User: The target is a thioredoxin domain-containing protein from a viral metagenome, and the binder is an antibody Fv with a heavy and a light chain.
Target sequence: MPALPLLTELRDRAHFAEVLQKNPGLFIVKFGAEWCGPCKKIEGLVHEWFEQTNEKVQCAVIDVDEAFDVYAFLKSKKMVNGIPAILCYEKGNINYVPNDVVIGADPEQVGAFFTRCLSKVM
Starting design, heavy chain then light: VH: EVQLVQSGAEVKKPGESLKISCKGSGYSITNDLIGWVRQMPGKGLEWMGIIKVSNGDTRYSPSFQGQVTISADKSISTAYLQWSSLKASDTAMYYCARTDIREGSLVSDIWGQGTMVTVSS VL: DIQMTQSPSTLSASVGDRVTITCRASQSIYSFLAWYQQRPGKAPKLLIYKASTLESGVPSRFSGSGSGTEFTLTISSLQPDDFATYYCQHLIFVRLPLTFGQGTKVEIK

The two are predicted to dock like this:
């Protein structure tokens, strides 16, 4: 279980901006969908990571069909180009440009991404 | 030039406390991850845990959780491994190691010389 | 916990021999594996990380291969300095502890 409640909703860009303002250290957001076969390859690893976080990390798991405004915006800015996508925002970054990102379902790349994120808060 | 220098060998009795140290020499470990590894006489390496020196965040192997305390003092570039009550089974060589992140991997690239701890009645 | 199992536990070889040591993980660790050498009375020394990447200053006779659950350390032509114990370790942070294999001792024949 993450130390902070998992966010399952990013209503719109104003809410996204609010989450970035309240960032306790890191904000980690995963974009996926129920219909996304590749997302299932990394589901366990992502769950393991979220269970190892604490109050310095806010995690979010977002269905792109439920967060159309935010995902479409990030895609239009070329911050993402598919799902699954996991973005890392450091405290103080109030811009839509993430500090780190992993796109796709390669478990090795996802694991490396989470290792980099740990070094930022651990 | 860059080294981890550990405190000297210790001979203790069961029930005594002990705190051993690992200090950066030629550089500051303040931004490092420092791991601790046990090696019992004639046995293999056992990962004990890791600390981020800058903020004191620690993670332990389940086998060592509650058995030892890993801590650091960033102002003097030093990490510590500590027992409140030693047992004869704590007799071992203890290594500290710098854990570096390379290509998404946690690798122990610099090792201290080891501290032999002997606990006997 | 991820169990790391090495084989053989002990290996006798002569200078010039090709030596192969294996390491098996109880679940996939992808390429996140390191190999260490420990000479008697000395601290461990990093040889290879990320399964196959040679650490700076390590002789090219050492090589690593594998991914997933099976990994191999090879010494192409054993030298006198290579009589030591070798350990594998998985390097996946989200799957602590970062367990070592039990070791493989390479002895002079």
How does this design sit on the target?

Reply: On a mostly helical face. Everything here, poses and rankings alike, is computed; no assay stands behind it. Residues are numbered sequentially along each chain.

The heavy chain covers the end of the target's last helix. Heavy Leu33, Ile50, Asp57 and Arg59 pack on target Met122, while the side chains of heavy Lys52 and Asn55 hydrogen-bond to the backbone of target Ser119 and Val121. Heavy Ile101 and Leu106 lie against target Thr115.

The light chain covers the neighboring helical surface. Light Tyr30, Ser31, Phe32 and Lys50 gather around target Glu108, light Phe93 packs on target Leu118 and Met122, light Val94 meets target Trp49 and Gln52, and light Arg95 forms a salt bridge with target Glu48.

User: Trial 1 puts arginine in place of heavy Leu33 and tyrosine in place of heavy Ile50. Both old residues pack on target Met122. Does polarity help there?

Reply: The pair is predicted to be neutral, so the starting design remains the incumbent. Arg33 now hydrogen-bonds to the backbone of target Ser119 and Met122 and still packs on both, and Tyr50 hydrogen-bonds to the Met122 backbone. Perhaps the new polar contacts merely replace the greasy packing they displace.

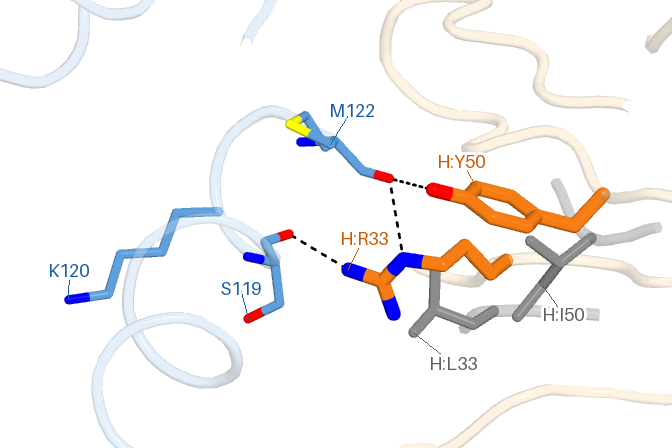
Arginine in place of heavy Leu33 and tyrosine in place of heavy Ile50, near target Ser119, Lys120 and Met122; old side chains are gray, new ones orange and target residues blue. The close-ups each come from a single predicted structure, whose polar contacts are dashed; only those that persist from model to model count as bonds in the text.

User: Trial 2 makes four swaps: serine in place of heavy Asn55, glutamine in place of heavy Arg59, arginine in place of light Tyr30 and tryptophan in place of light Phe93. What is at stake?

Reply: A good deal of the interface: Asn55's hydrogen bond to the Val121 backbone, Arg59's packing on Met122, Tyr30's on target Pro107 and Glu108, and Phe93's on Leu118 and Met122. Predicted binding is far weaker, and the set is dropped. The model gives no trustworthy pose, so there are no new contacts to read and no way to say which swap does the harm.

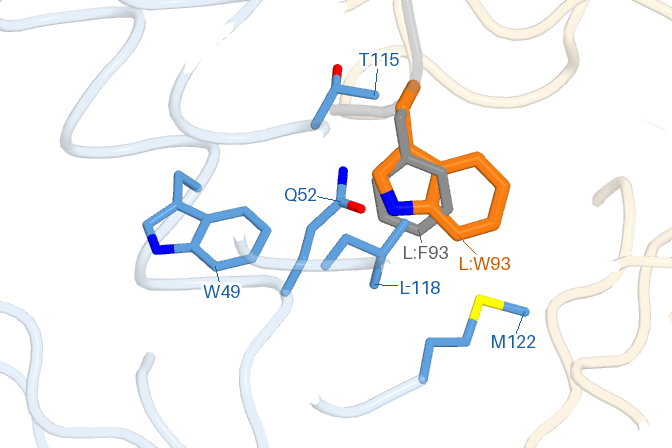
Tryptophan in place of light Phe93, laid onto the earlier design's pose, near target Trp49, Gln52, Thr115, Leu118 and Met122.

User: Trial 3 is a single swap, tyrosine in place of light Ile92. What does the isoleucine do?

Reply: Nothing steady; it sits in the third light-chain loop without a lasting target contact. The tyrosine is predicted to stabilize the complex by a large margin and becomes part of the incumbent. Its side chain hydrogen-bonds to target Glu48, a bond isoleucine cannot make, which is the likeliest source of the gain. The heavy chain also shifts a little: Asp57 now pairs with target Lys56, while Ile101 loses its packing on Thr115 and Ser119.

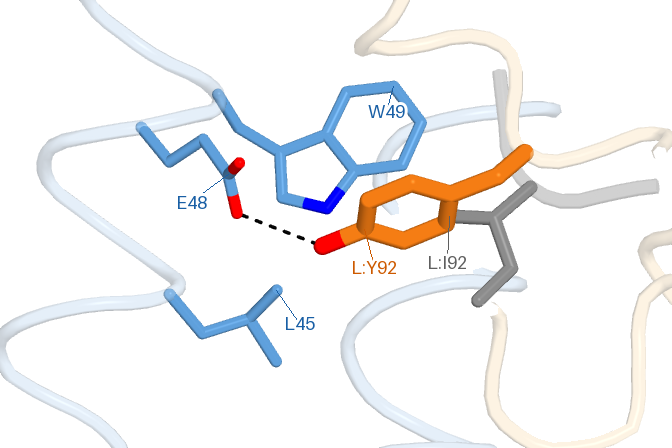
Tyrosine in place of light Ile92, near target Leu45, Glu48 and Trp49.

User: Trial 4 puts methionine in place of heavy Leu33 and glycine in place of light Val94. Isn't glycine a sacrifice?

Reply: On paper, yes. Val94 packs on target Glu48, Trp49 and Gln52 and makes a backbone hydrogen bond to Gln52, while Leu33 packs on Met122. Even so, the pair is predicted to bind better, a plain gain, and both swaps are carried forward. Met33 reaches Ser119 as well as Met122. Gly94 only grazes Trp49 and Gln52, but light Tyr92 now hydrogen-bonds to Trp49. Possibly the smaller residue gives that tyrosine room, though the two swaps aren't separated.

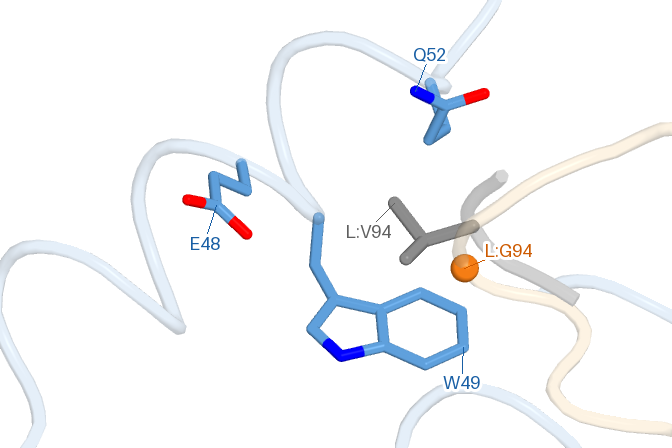
Glycine in place of light Val94, near target Glu48, Trp49 and Gln52.

User: Trial 5 brings in two charges: arginine in place of heavy Leu106, which packs on target Thr115, and glutamate in place of light Ser31, which hydrogen-bonds to target Glu108. How does it fare?

Reply: It is predicted to be strongly deleterious, and the incumbent stands. No reliable pose emerges. A glutamate set beside target Glu108 invites repulsion between like charges, which may contribute, but the share owed to Arg106 is unknown.

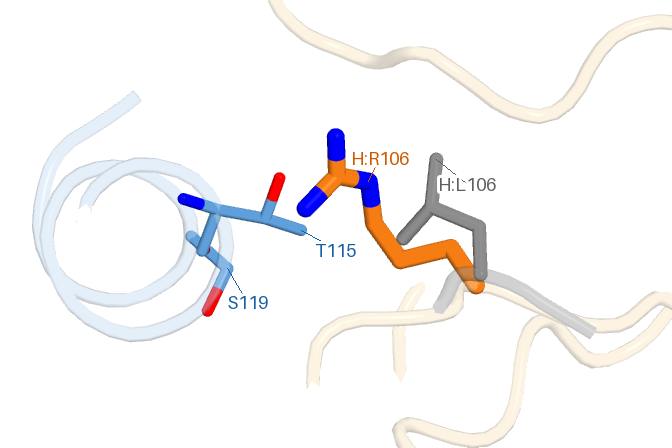
Arginine in place of heavy Leu106, laid onto the earlier design's pose, near target Thr115 and Ser119.

User: Trial 6 puts valine in place of light Lys50 and leucine in place of light Gly94. Lys50 now only brushes target Glu108, and Gly94 only brushes Trp49 and Gln52. Is there room for more grease?

Reply: Apparently not: the predicted loss is large, and neither swap is kept. Leu94 does gain contacts, packing on target Trp49 and Phe114 with a backbone hydrogen bond to Gln52. Yet light Tyr92 loses both its hydrogen bond to Trp49 and its packing there. The bulk of Leu94 may crowd the tyrosine out, though losing Lys50's positive charge near Glu108 could also matter.

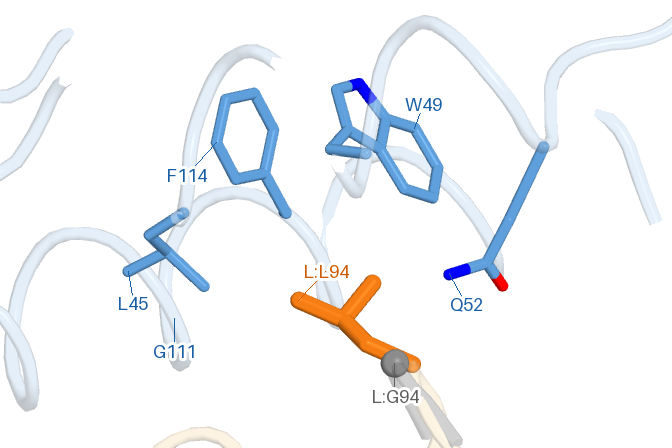
Leucine in place of light Gly94, near target Leu45, Trp49, Gln52, Gly111 and Phe114.

User: Trial 7 puts phenylalanine in place of heavy Asp57. Doesn't that cost the salt bridge to target Lys56?

Reply: It does, along with packing on Val121, yet the swap is predicted to be neutral. The incumbent keeps its aspartate. Phe57 packs on target Asn54, Lys56 and Met122, so added hydrophobic contact may roughly pay for the lost charge pair.

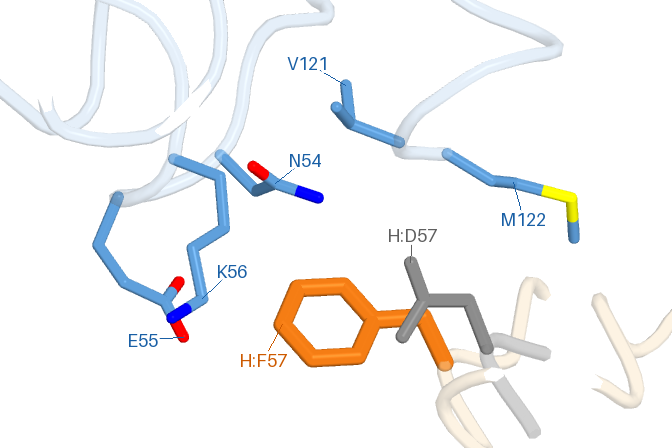
Phenylalanine in place of heavy Asp57, near target Asn54, Glu55, Lys56, Val121 and Met122.

User: Trial 8 combines arginine in place of heavy Asn55, isoleucine in place of heavy Asp57, threonine in place of light Ser31 and glutamine in place of light Arg95. Which contacts are exposed?

Reply: Asn55's hydrogen bond to the Lys120 backbone, Asp57's salt bridge to Lys56, Ser31's hydrogen bond to Glu108 and Arg95's salt bridge to Glu48. The set is predicted to bind worse and is set aside. Thr31 keeps the bond to Glu108 and Ile57 packs on Met122, but Arg55 and Gln95 only skim the target. Uncharged Gln95 cannot replace the salt bridge, one plausible cost among four changes.

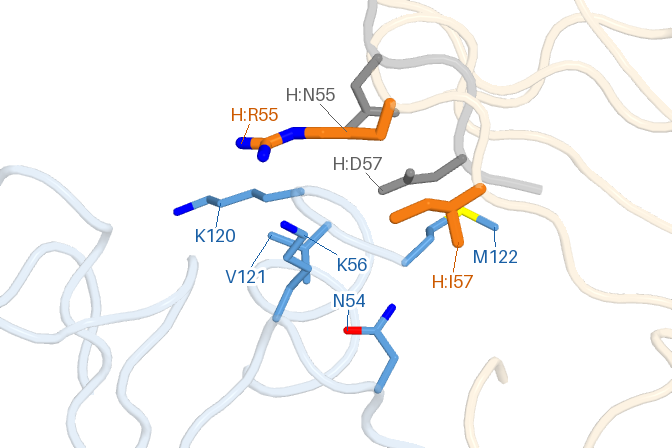
Isoleucine in place of heavy Asp57 and arginine in place of heavy Asn55, near target Asn54, Lys56, Lys120, Val121 and Met122.

User: Trial 9 changes light Arg95 alone, to tyrosine. Can an aromatic ring stand in for the salt bridge to target Glu48?

Reply: Not according to the model, which predicts weaker binding, so Arg95 stays. Tyr95 makes only slight contact with Glu48. With nothing else changed, the loss belongs to this swap, and the missing positive charge opposite glutamate is the simplest explanation.

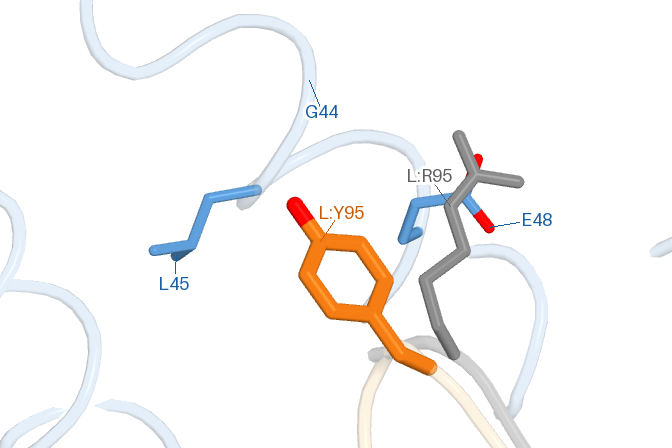
Tyrosine in place of light Arg95, with the old binder laid onto the new pose, near target Gly44, Leu45 and Glu48.

User: Trial 10 has arginine in place of both heavy Lys52 and heavy Asp57, leucine in place of heavy Ile101, and leucine in place of light Gly94. What do the old residues hold?

Reply: Lys52 packs on Met122, Asp57 pairs with Lys56, Ile101 packs on Thr115 and Arg116 of the target, and Gly94 lightly touches Trp49 and Gln52. The combination is predicted to destabilize the complex, and the incumbent is unchanged. There are gains: Arg52 hydrogen-bonds to the Ser119 backbone, and Arg57 finds a new partner in target Glu55. But Leu101 loses Thr115, and Tyr92 again loses Trp49 with Leu94 beside it. Crowding by Leu94 is a fair suspicion, not an isolated cause.

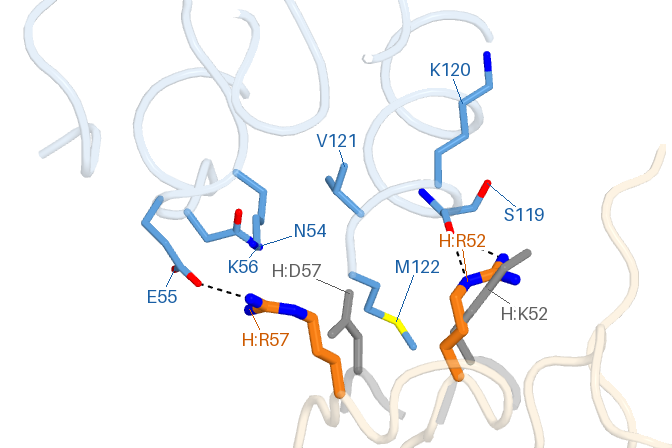
Arginine in place of heavy Asp57 and of heavy Lys52, near target Asn54, Glu55, Lys56, Ser119, Lys120, Val121 and Met122.

User: Trial 11 puts valine in place of heavy Ile51, serine in place of heavy Gly104, isoleucine in place of heavy Leu106 and glutamate in place of light Tyr92. Three of those look mild. Do they pass?

Reply: Ile51 and Gly104 have only faint contacts, Leu106 packs on Thr115, and Tyr92 both packs on and hydrogen-bonds to Trp49. Together the swaps are predicted to be severely deleterious, and none survives. The pose is too uncertain to interpret. Glu92 gives up the aromatic ring and brings a negative charge near target Glu48, so it is a reasonable suspect, but only that.

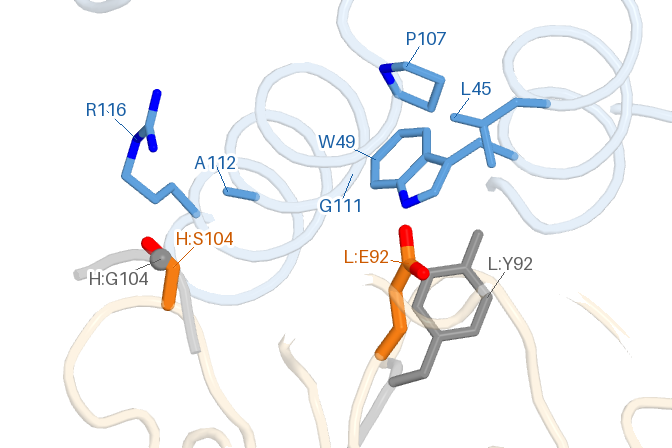
Glutamate in place of light Tyr92 and serine in place of heavy Gly104, near target Leu45, Trp49, Pro107, Gly111, Ala112 and Arg116.

User: Trial 12 has valine in place of heavy Asp57, isoleucine in place of heavy Ser108, lysine in place of light Arg95 and threonine in place of light Leu96. Two salt bridges are in play again, aren't they?

Reply: Yes, Asp57 with Lys56 and Arg95 with Glu48; Ser108 and Leu96 have no steady target contact. This time predicted binding is stronger, a plain gain, and all four swaps join the incumbent. Val57 packs on Met122, and Lys95 just touches Glu48 and Gln52 while keeping a positive charge there. Ile108 and Thr96 still make no steady contact. Elsewhere, Asn55 bonds to the Val121 backbone and light Phe32 packs on Ala112, but Ile101 loses Thr115 and Phe93 loses Met122. These contacts don't clearly account for the gain.

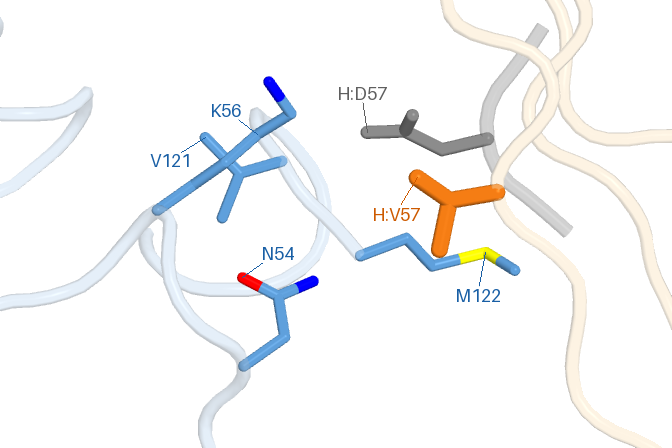
Valine in place of heavy Asp57, near target Asn54, Lys56, Val121 and Met122.

User: Trial 13 puts tryptophan in place of heavy Thr58, leucine in place of light Tyr30, lysine in place of light Tyr92 and leucine in place of light Gly94. What do these four touch beforehand?

Reply: Thr58 grazes Met122, Tyr30 packs on Pro107 and Glu108, Tyr92 holds Trp49, and Gly94 makes a backbone hydrogen bond to Gln52. The set is predicted to bind much worse, so the incumbent is untouched. Again no dependable pose appears. The loss of two aromatic rings may weigh heavily, but the swaps cannot be told apart.

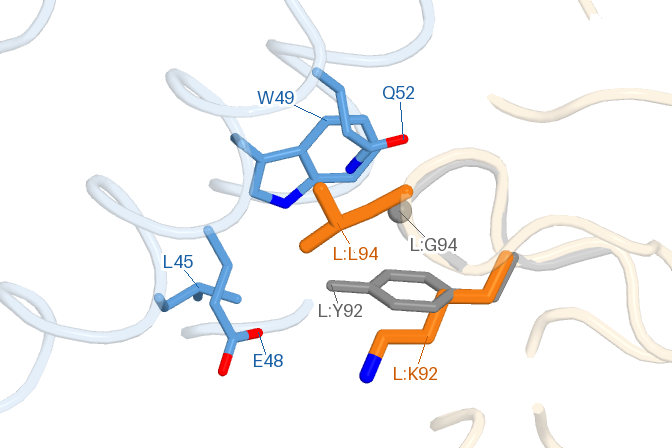
Leucine in place of light Gly94 and lysine in place of light Tyr92, laid onto the earlier design's pose, near target Leu45, Glu48, Trp49 and Gln52.

User: Trial 14 changes only heavy Thr58, to glutamate. Does a charge matter beside Met122?

Reply: Hardly; the swap is predicted to be neutral and is not adopted. Glu58 grazes Met122 just as the threonine does, and light Phe93 regains packing there. A side chain with so little contact probably has little influence.

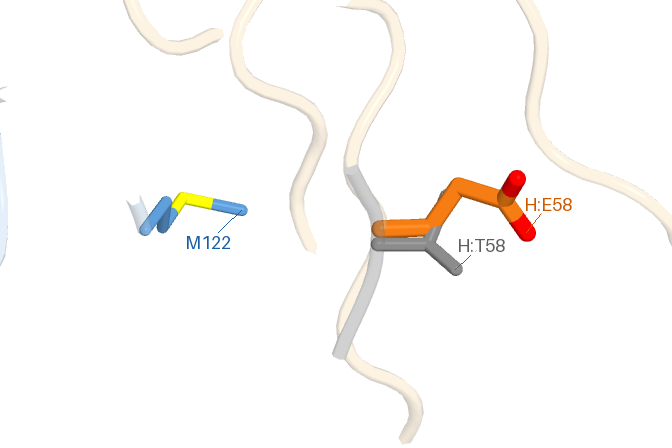
Glutamate in place of heavy Thr58, near target Met122.

User: Trial 15 puts glycine in place of light Phe93, which packs on target Trp49, Thr115 and Leu118. Could the loop manage without the ring?

Reply: The prediction says no: the complex is strongly destabilized, and Phe93 stays. Gly93 makes a backbone hydrogen bond to Thr115, and Lys95 now forms a salt bridge with Glu48, yet Tyr92 loses its hydrogen bond to Trp49. As the only swap, it carries the loss, most likely because the large hydrophobic ring is gone.

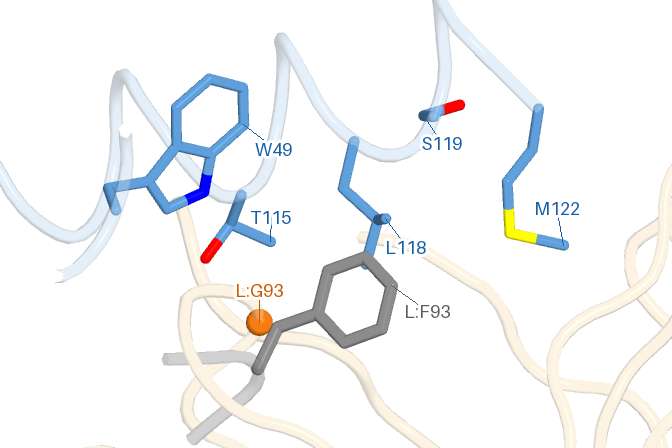
Glycine in place of light Phe93, near target Trp49, Thr115, Leu118, Ser119 and Met122.

User: Which design stands at the end, and what does this target want from a binder?

Reply: The incumbent from trial 12 is the overall best, and it is predicted to bind far better than the start. It carries heavy Met33, Val57 and Ile108, and light Tyr92, Gly94, Lys95 and Thr96.
Final design, heavy chain then light: VH: EVQLVQSGAEVKKPGESLKISCKGSGYSITNDMIGWVRQMPGKGLEWMGIIKVSNGVTRYSPSFQGQVTISADKSISTAYLQWSSLKASDTAMYYCARTDIREGSLVIDIWGQGTMVTVSS VL: DIQMTQSPSTLSASVGDRVTITCRASQSIYSFLAWYQQRPGKAPKLLIYKASTLESGVPSRFSGSGSGTEFTLTISSLQPDDFATYYCQHLYFGKTPLTFGQGTKVEIK

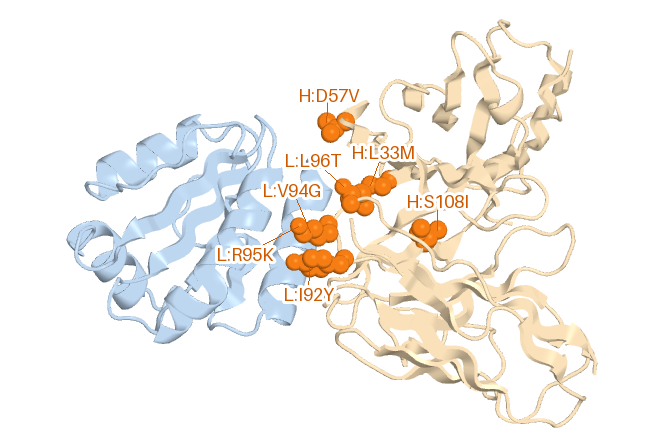
The whole final complex, with the target in pale blue, the binder in pale orange and the side chains that differ from the start as orange spheres.

The predictions favor an aromatic core in the third light-chain loop. Position 92 wants tyrosine, for target Glu48 and Trp49: gaining it alone helps greatly, and both sets that remove it fail. Position 93 wants a large hydrophobic ring against Trp49, Thr115 and Leu118; glycine alone is very costly, and tryptophan is tried only within a failing set. Position 94 seems to want to stay small, since leucine appears in three losing sets, though never alone. Position 95 favors a positive charge facing Glu48: tyrosine alone hurts, glutamine sits in a losing set, and lysine in a winning one.

Around target Glu108, light Tyr30 and Ser31 are best left alone or, at 31, kept small and hydroxyl-bearing; avoid adding negative charge there. That advice rests on combined swaps.

On the heavy chain, the end of the target's helix suits hydrophobic side chains on Met122, with Lys52 and Asn55 reaching the backbone nearby. Position 33 accepts methionine or, in a neutral pair, arginine. Position 57 is forgiving, so its salt bridge to Lys56 looks dispensable, and position 58 matters little when glutamate replaces threonine. Leu106, against Thr115, is safest kept, although both sets that change it contain other suspects.